# Reshaping a minibinder against ureidoglycolate lyase

A phenylalanine sits a few residues from the C-terminus of ureidoglycolate lyase from Eubacteriales, offering its greasy ring in a site made mostly of loops and rich in lysine and arginine. That site is the target of a 68-residue minibinder. The structures described here, and every effect on binding, come from computer prediction and not from experiments.

Target sequence: MREVVIQTLTREAFAPFGTYERMDQPQGVALTGDLHAFYPDRMQAPATGHILGFSTITVKRPKRMVIEQVEYHTTTWEMIFPLDDDMILHVSPPSGDTPSLEHTCAFFVPRQTLVYLRPAVWHLAPLPAKAAQLTAMIVLPTCTYANDCTVVTLAQADRFKLIFPKNE

Starting binder: MKYRIIEDKERGYILVLKEGEEEDYVYIFRYNGDELEQIVFLEYEIMDFSEEDLENMFDFYVRVDLEQ

In silico complex, binder last:
Amino acid sequence: MREVVIQTLTREAFAPFGTYERMDQPQGVALTGDLHAFYPDRMQAPATGHILGFSTITVKRPKRMVIEQVEYHTTTWEMIFPLDDDMILHVSPPSGDTPSLEHTCAFFVPRQTLVYLRPAVWHLAPLPAKAAQLTAMIVLPTCTYANDCTVVTLAQADRFKLIFPKNE
Amino acid sequence: MKYRIIEDKERGYILVLKEGEEEDYVYIFRYNGDELEQIVFLEYEIMDFSEEDLENMFDFYVRVDLEQ
């Protein structure tokens, strides 16, 4: 079975798939007052021309870290925001209607990190990293789950297992 | 039922693997003074974890916890 190593999140490694911002540890220039500091526009997304939905997903940790399905959206980005656990997120670069399994990566994403996925990046629901269940916010145009969601069930030979890096 | 324990005294963490009849359970605790705080709880099917598998998992979770 193909193995994909879970890596820590870095700008360079994530760049083919999107970007991210730690909302609980903001960085950069701030507009500061006596009682607040405002970190403007750290995450930016192109306008979709559609009404945006702010949805909640709850995800149970699978008892085998084997990925059997992947999905993508072609007309929109997707934002994923883990609320109550860190998450493991597997991604593959845009590749039409067939996932590029040899370029699949997996990332450990700290809770309260806002993730932006480029249109057509392969993914699935984020997995809880440390607990039995994860609650995350998903932002997409309304009805993307019905109108622009292509799900592929991987053949047995194409399924992949998420593994931890070797201790060096 | 069997228990396997890995201790990292230098960084202050303990991993406990509980091997059950149908599932394996992984706990990771962090010392907070004299107390243990559970930071990881994972349910697996029967995995037959090698020592290397557990060490890799343990080291990864310790490292990411220290970064938070």

The phenylalanine is the target's F164, and the binder's helix meets it with M57, F60 and Y61. Binder F60 also reaches the target's I6, T8, F108 and P165, while binder V64 rests against F108. The binder's fourth strand and nearby loops face the target's basic residues R61, K63, R64 and K130.

Each variant changes the best design so far and is compared with it.

## E45N

With E45N, the modelled interface deteriorates. Binder E45 lies in the loop after the fourth strand, where its backbone hydrogen-bonds to that of the target's K63 and its side chain lies along R64, forming a salt bridge. Asparagine keeps the backbone bond but, being shorter and neutral, loses the contact with R64. Binder D48 picks up a salt bridge to that arginine, apparently without making up the loss. The glutamate stays.

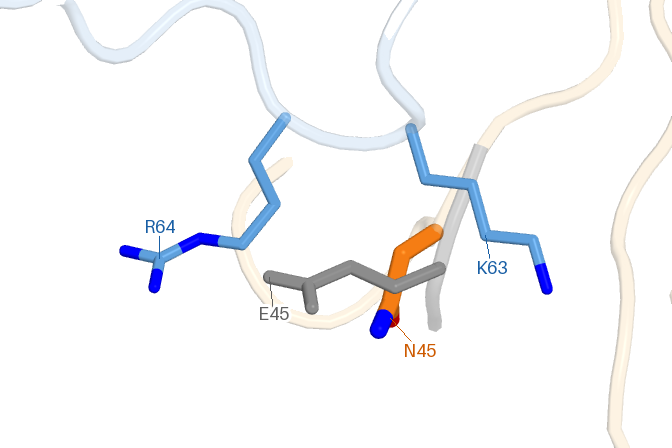
E45N beside target K63 and R64, with the old side chain in gray, the new one in orange and target residues in blue. In every panel, a dashed line is a polar contact in that particular model; the description keeps to bonds found in a majority of the models.

## E43S + D59N

The modelled interface deteriorates sharply under E43S + D59N, and the binder is no longer placed with any confidence. Its E43, on the fourth strand, only grazes the target's P62 and K63, while its D59, on the helix, rests against N167. Each change removes a negative charge from a binder facing a basic site. That may matter, but their effects cannot be separated, and neither is kept.

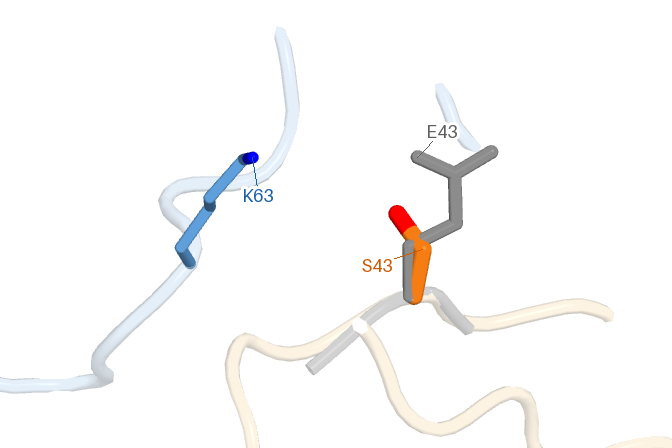
E43S, shown with target K63.

## Y61L

Y61L makes the modelled interface deteriorate severely, leaving the binding pose uncertain. On the binder's helix, Y61 fits against the target's A129, K130 and F164 and hydrogen-bonds to the backbone of A129. Leucine is hydrophobic too, but has neither the flat ring nor the hydroxyl. The position probably needs tyrosine's combination of broad packing surface and polar tip, so Y61 remains.

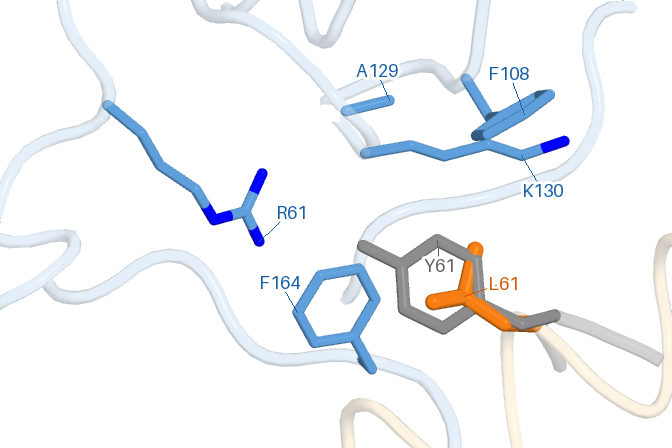
Y61L among target R61, F108, A129, K130 and F164.

## V40T + E43D

Pairing V40T with E43D brings a large deterioration in the modelled interface, with no dependable pose. Both positions are on the binder's fourth strand. V40 leans on the target's K130, and threonine swaps one of its methyl groups for a hydroxyl. Aspartate keeps the charge of E43, near target P62 and K63, but is shorter and less suited to strands. Either could unsettle this stretch, and both are dropped.

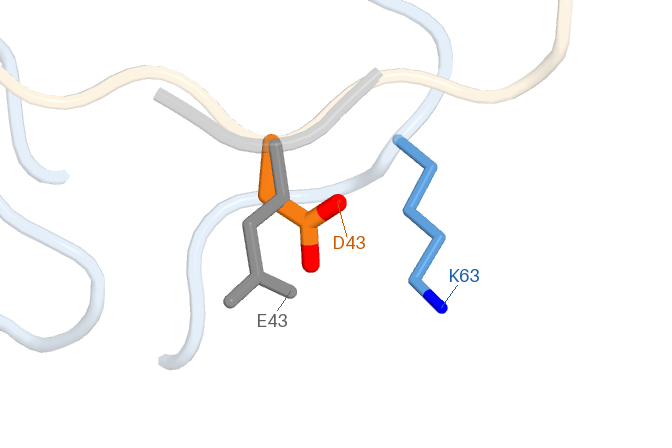
E43D, shown with target K63.

## E23Y

After E23Y, the modelled interface deteriorates badly and the prediction cannot settle on a placement. E23 reaches from a binder loop to lie against the target's K63 and form a salt bridge with it. Tyrosine could in principle cover the lysine's hydrocarbon stem, but it cannot pair with the charge. The lost salt bridge is the likely cause, perhaps along with the added bulk. E23 is retained.

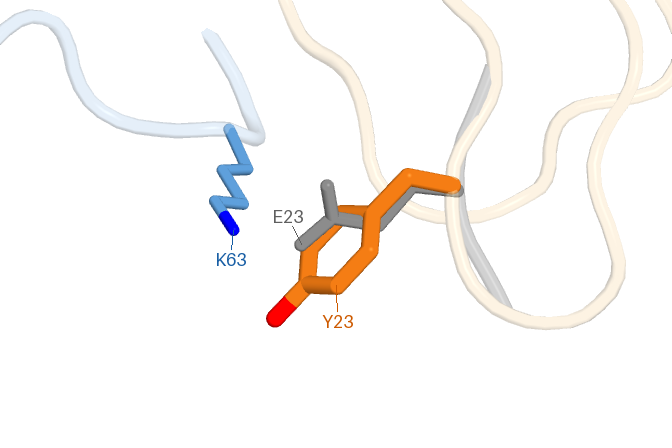
E23Y near target K63, with the variant laid onto the earlier design's pose.

## D34G

D34G improves the modelled interface. This binder loop position makes no consistent contact with the target as either aspartate or glycine, so the contacts do not explain the gain. Glycine can adopt backbone angles that strain other residues, and it may let the loop turn more comfortably. The variant becomes the best design so far, and G34 is carried forward.

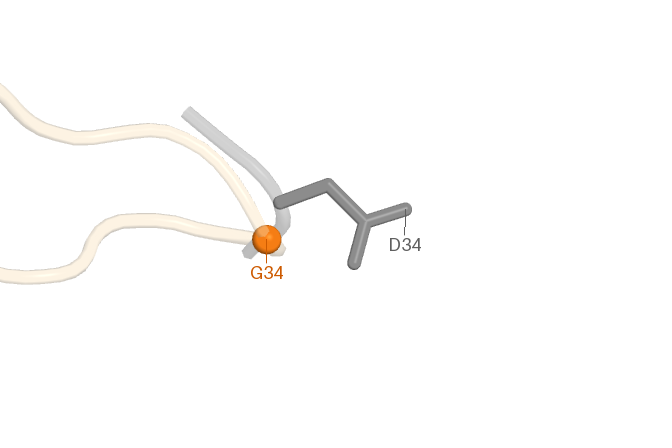
D34G, with no target residue close enough to be drawn.

## V40Q + F41V

With V40Q + F41V, the modelled interface deteriorates greatly, and no reliable pose emerges. These neighbours on the binder's fourth strand both engage the target's K130, V40 through packing and F41 through a backbone-to-backbone hydrogen bond. Glutamine replaces a compact hydrophobic group with a flexible polar one. Valine can still make a backbone bond, though losing the ring might alter how the strand is held. Which matters more is unclear, and the pair is discarded.

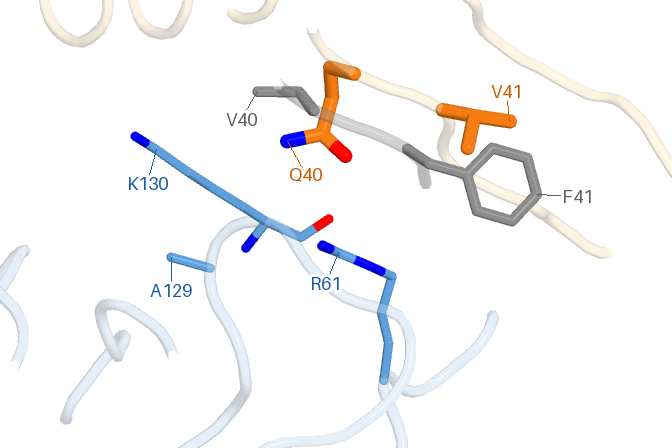
F41V and V40Q beside target R61, A129 and K130.

## I14L + E51Q

The modelled interface improves with I14L + E51Q. Position 14 is on the binder's second strand and position 51 on its helix, and neither touches the target consistently before or after. One change moves a side-chain branch and the other neutralizes a charge. The benefit may come through the binder's own fold, but the contacts offer no explanation and neither change can be credited alone. Both join G34 in the best design so far.

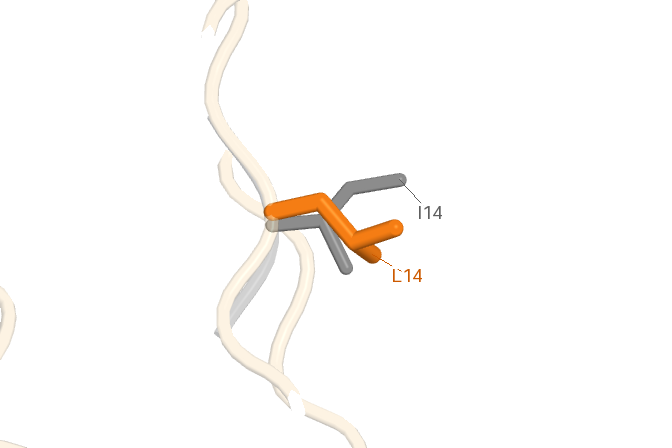
I14L, with no target residue near enough to be drawn.

## N56W

N56W causes a steep deterioration in the modelled interface, and the binder's placement becomes doubtful. From the helix, N56 nestles against the target's P165 and K166 and hydrogen-bonds to the backbone of N167. A small amide is well suited to lying so close to another chain's backbone. Tryptophan is probably too large to do so or to reproduce that bond, and the asparagine stays.

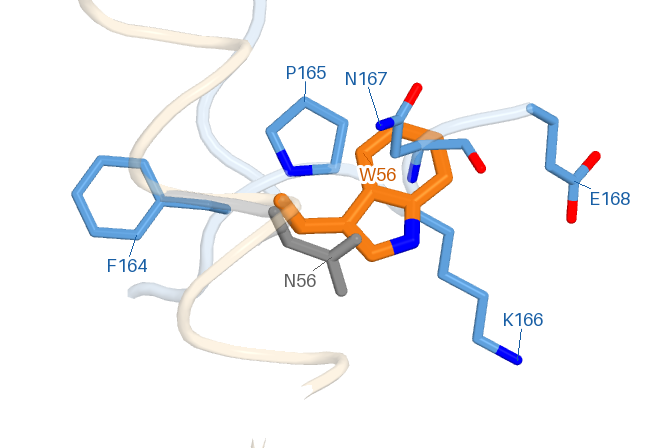
N56W against target F164, P165, K166, N167 and E168, with the variant laid onto the earlier design's pose.

## F41E + V64Y

Under F41E + V64Y, the modelled interface deteriorates heavily, with no trustworthy pose. Binder F41 supplies the backbone bond to the target's K130, and glutamate puts a charge where that strand had a hydrophobic ring. Binder V64 meets the target's F108 with a compact side chain, and tyrosine needs much more room. A disturbed strand and a crowded helix are both plausible, so neither change can be singled out. Neither is adopted.

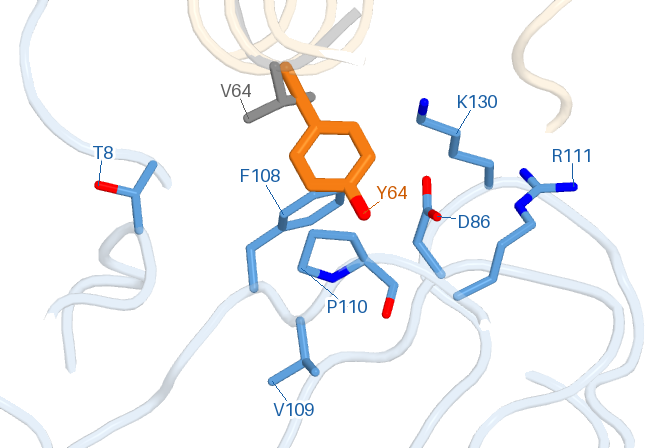
V64Y near target T8, D86, F108, P110 and K130, with the variant laid onto the earlier design's pose.

## M57W + Y61M

M57W + Y61M also makes the modelled interface deteriorate sharply, and confidence in the pose is lost. The two binder residues lie a helical turn apart, and both contact the target's F164. Tryptophan puts a rigid double ring in place of an adaptable chain, while methionine at 61 cannot make tyrosine's hydrogen bond to the backbone of target A129. The result fits with Y61L, though either change could be responsible. The original pair remains.

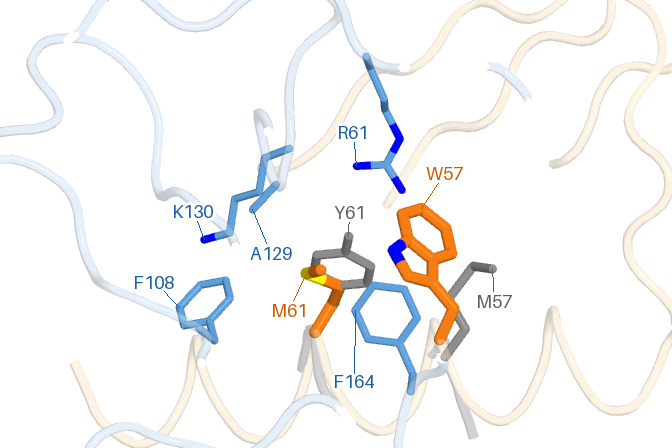
Y61M and M57W among target R61, F108, A129, K130 and F164.

## Q68F

Q68F leaves the modelled interface essentially unchanged. The glutamine at the binder's C-terminus only brushes the target's R22, Q25, D86, F108, P110 and K130. Phenylalanine settles against F108 and P110, natural partners for an aromatic ring, yet brings no clear predicted gain. Perhaps the cost of pinning down a chain end offsets the new packing. The best design so far keeps Q68.

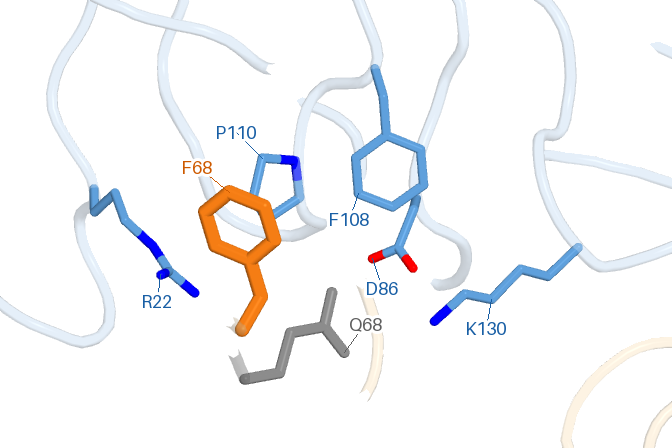
Q68F with target R22, D86, F108, P110 and K130.

## M57Y

A large deterioration in the modelled interface follows M57Y, and the binder has no well-defined placement. This time position 57 changes alone. Methionine is slender and can bend around the ring of the target's F164, whereas tyrosine is wide, stiff and polar at the tip. An aromatic partner for F164 might sound attractive, but this result and the earlier variant containing M57W both suggest that a large ring fits poorly here. M57 stays.

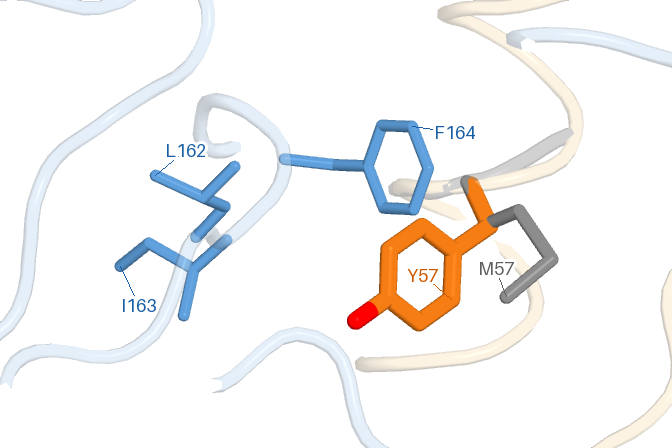
M57Y beside target L162, I163 and F164, with the variant laid onto the earlier design's pose.

## E52Y + D59M

Combining E52Y and D59M makes the modelled interface deteriorate severely, to the point that the pose is unreliable. On the binder's helix, E52 makes only glancing contact with the target's K166, and D59 lies against N167. Both acids become larger, more hydrophobic residues beside polar target side chains. Lost charge attraction or extra bulk could be at work, but such modest contacts do not fully explain the drop. Both changes are left behind.

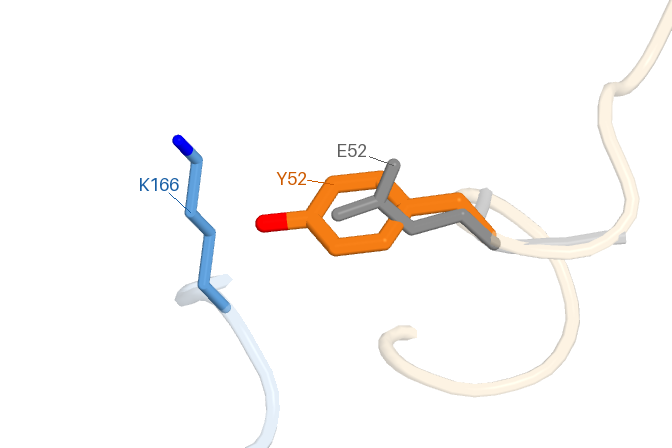
E52Y near target K166, with the variant laid onto the earlier design's pose.

## Y44L + E52K

The modelled interface deteriorates greatly with Y44L + E52K, again without a credible pose. Y44, on the binder's fourth strand, hydrogen-bonds to the target's R61, which a leucine side chain cannot do. E52K reverses a charge near the target's K166, potentially turning weak attraction into repulsion. Both look unfavorable chemically, although their shares are unknown. The best design so far is unaltered.

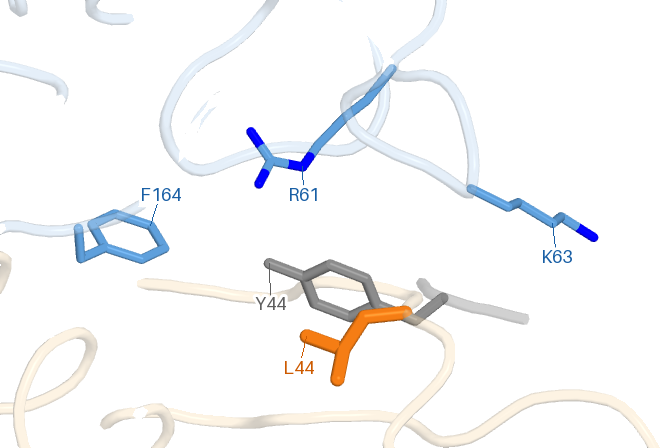
Y44L with target R61, K63 and F164, with the variant laid onto the earlier design's pose.

## D59A

With D59A, the modelled interface holds about steady. Alanine, which suits a helix well, still touches the target's N167 as the binder's aspartate did. The charge at 59 therefore seems dispensable, and its removal alone is unlikely to explain the earlier variants containing D59N or D59M. Their partner changes, or the particular replacements, are better suspects. With no clear gain, D59 is kept.

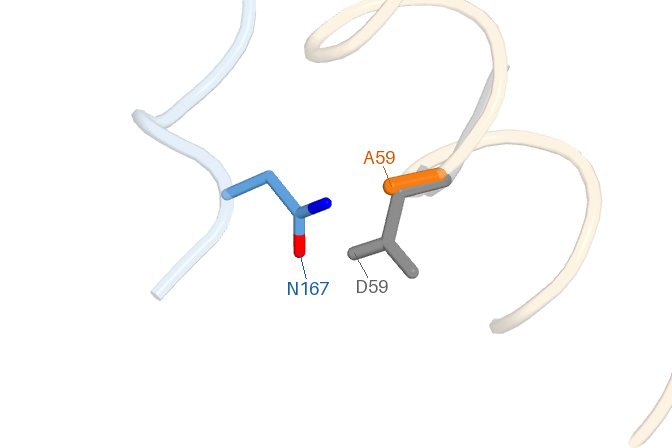
D59A next to target N167.

## N56Y

N56Y makes the modelled interface deteriorate drastically, and the pose can no longer be trusted. The binder gives up the asparagine that fits against the target's P165 and K166 and bonds to the backbone of N167. Tyrosine can form hydrogen bonds, but its hydroxyl sits much farther from the helix. Together with N56W, this suggests that the spot has little room for a ring and favors a short polar group. N56 remains.

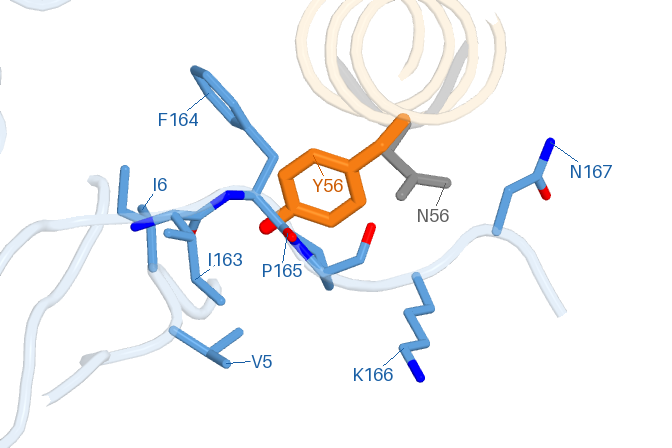
N56Y near target V5, I6 and I163 through N167, with the variant laid onto the earlier design's pose.

## L42Q + E43D

For L42Q + E43D, the deterioration in the modelled interface is large, and the binder's position is left unresolved. L42, on the fourth strand, lies against the target's R61 and K130, whose long stems offer hydrophobic surface despite their charged ends. Glutamine is probably a poorer match for that surface. Binder E43 has only slight contact with target P62 and K63, yet every variant changing it fares much worse. Because it never changes alone, its importance stays open. Neither change is kept.

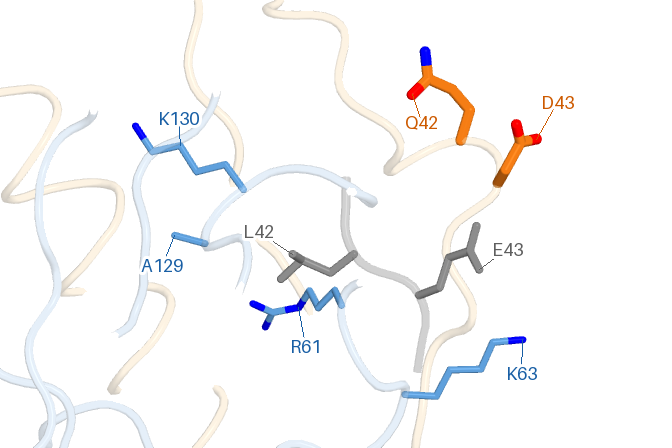
L42Q and E43D near target R61, K63, A129 and K130, with the variant laid onto the earlier design's pose.

## Y44F

Y44F leads the modelled interface to deteriorate. Removing just the hydroxyl from binder Y44 eliminates its hydrogen bond to the target's R61, and the remaining ring only skims R61 and K63. This is a clean comparison, and it suggests that the hydroxyl is what makes tyrosine useful here. It also fits the earlier variant containing Y44L, which lacked that group too. The tyrosine stays.

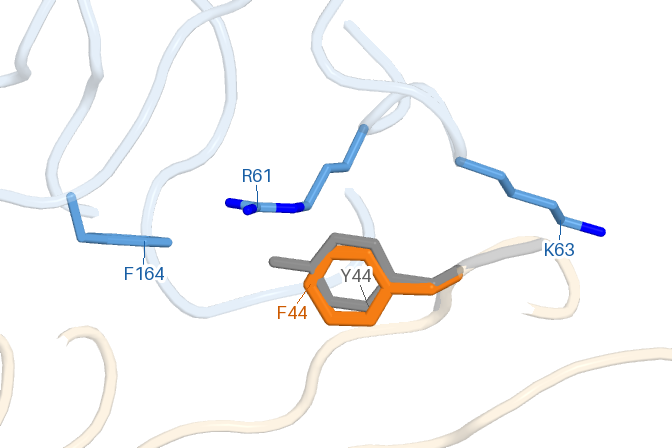
Y44F beside target R61, K63 and F164.

## The final design

The best design overall carries I14L + D34G + E51Q. Its modelled interface is much improved over the start and is predicted with confidence. All three changes lie outside the contact surface, and the interface contacts are the same as in the starting design.

Final binder: MKYRIIEDKERGYLLVLKEGEEEDYVYIFRYNGGELEQIVFLEYEIMDFSQEDLENMFDFYVRVDLEQ

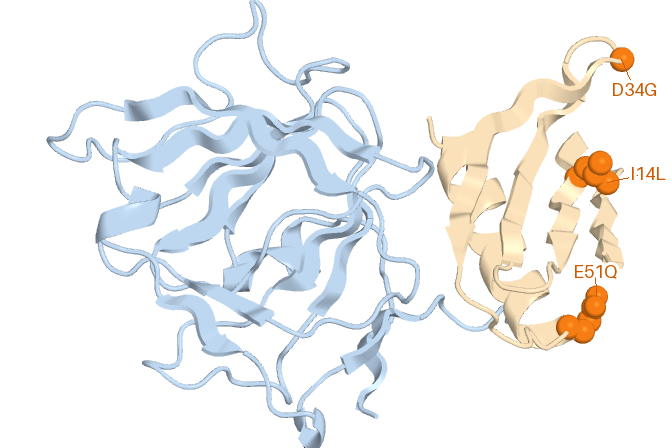
The whole final complex, with the target in pale blue, the binder in pale orange and the side chains that differ from the start as orange spheres.

## What this target wants

The predictions favor a closely fitted hydrophobic helix face against the target's F164 and F108. On the binder, that means a flexible methionine at 57, a tyrosine at 61 that can bond to the backbone of target A129, and a small polar asparagine at 56 for the backbone of target N167. Binder F60 makes extensive contacts but is never varied, and V64 changes only in a pair, so the case for those two rests mainly on the structure.

Along the target's basic stretch, the predictions favor glutamates at binder positions 23 and 45, paired with K63 and R64, and a tyrosine hydroxyl at 44 for R61. Binder V40, F41 and L42 hold the strand against the target's K130, with L42 also meeting R61. They seem best kept as they are, though the evidence comes only from paired changes.

The changes to avoid, by these predictions, are large rings at binder positions 56 and 57 and replacements that remove those salt bridges or tyrosine hydrogen bonds. Alanine at 59 and phenylalanine at 68 are tolerated without clear benefit. The predicted gains come from keeping the contact residues intact and adjusting the binder away from the target.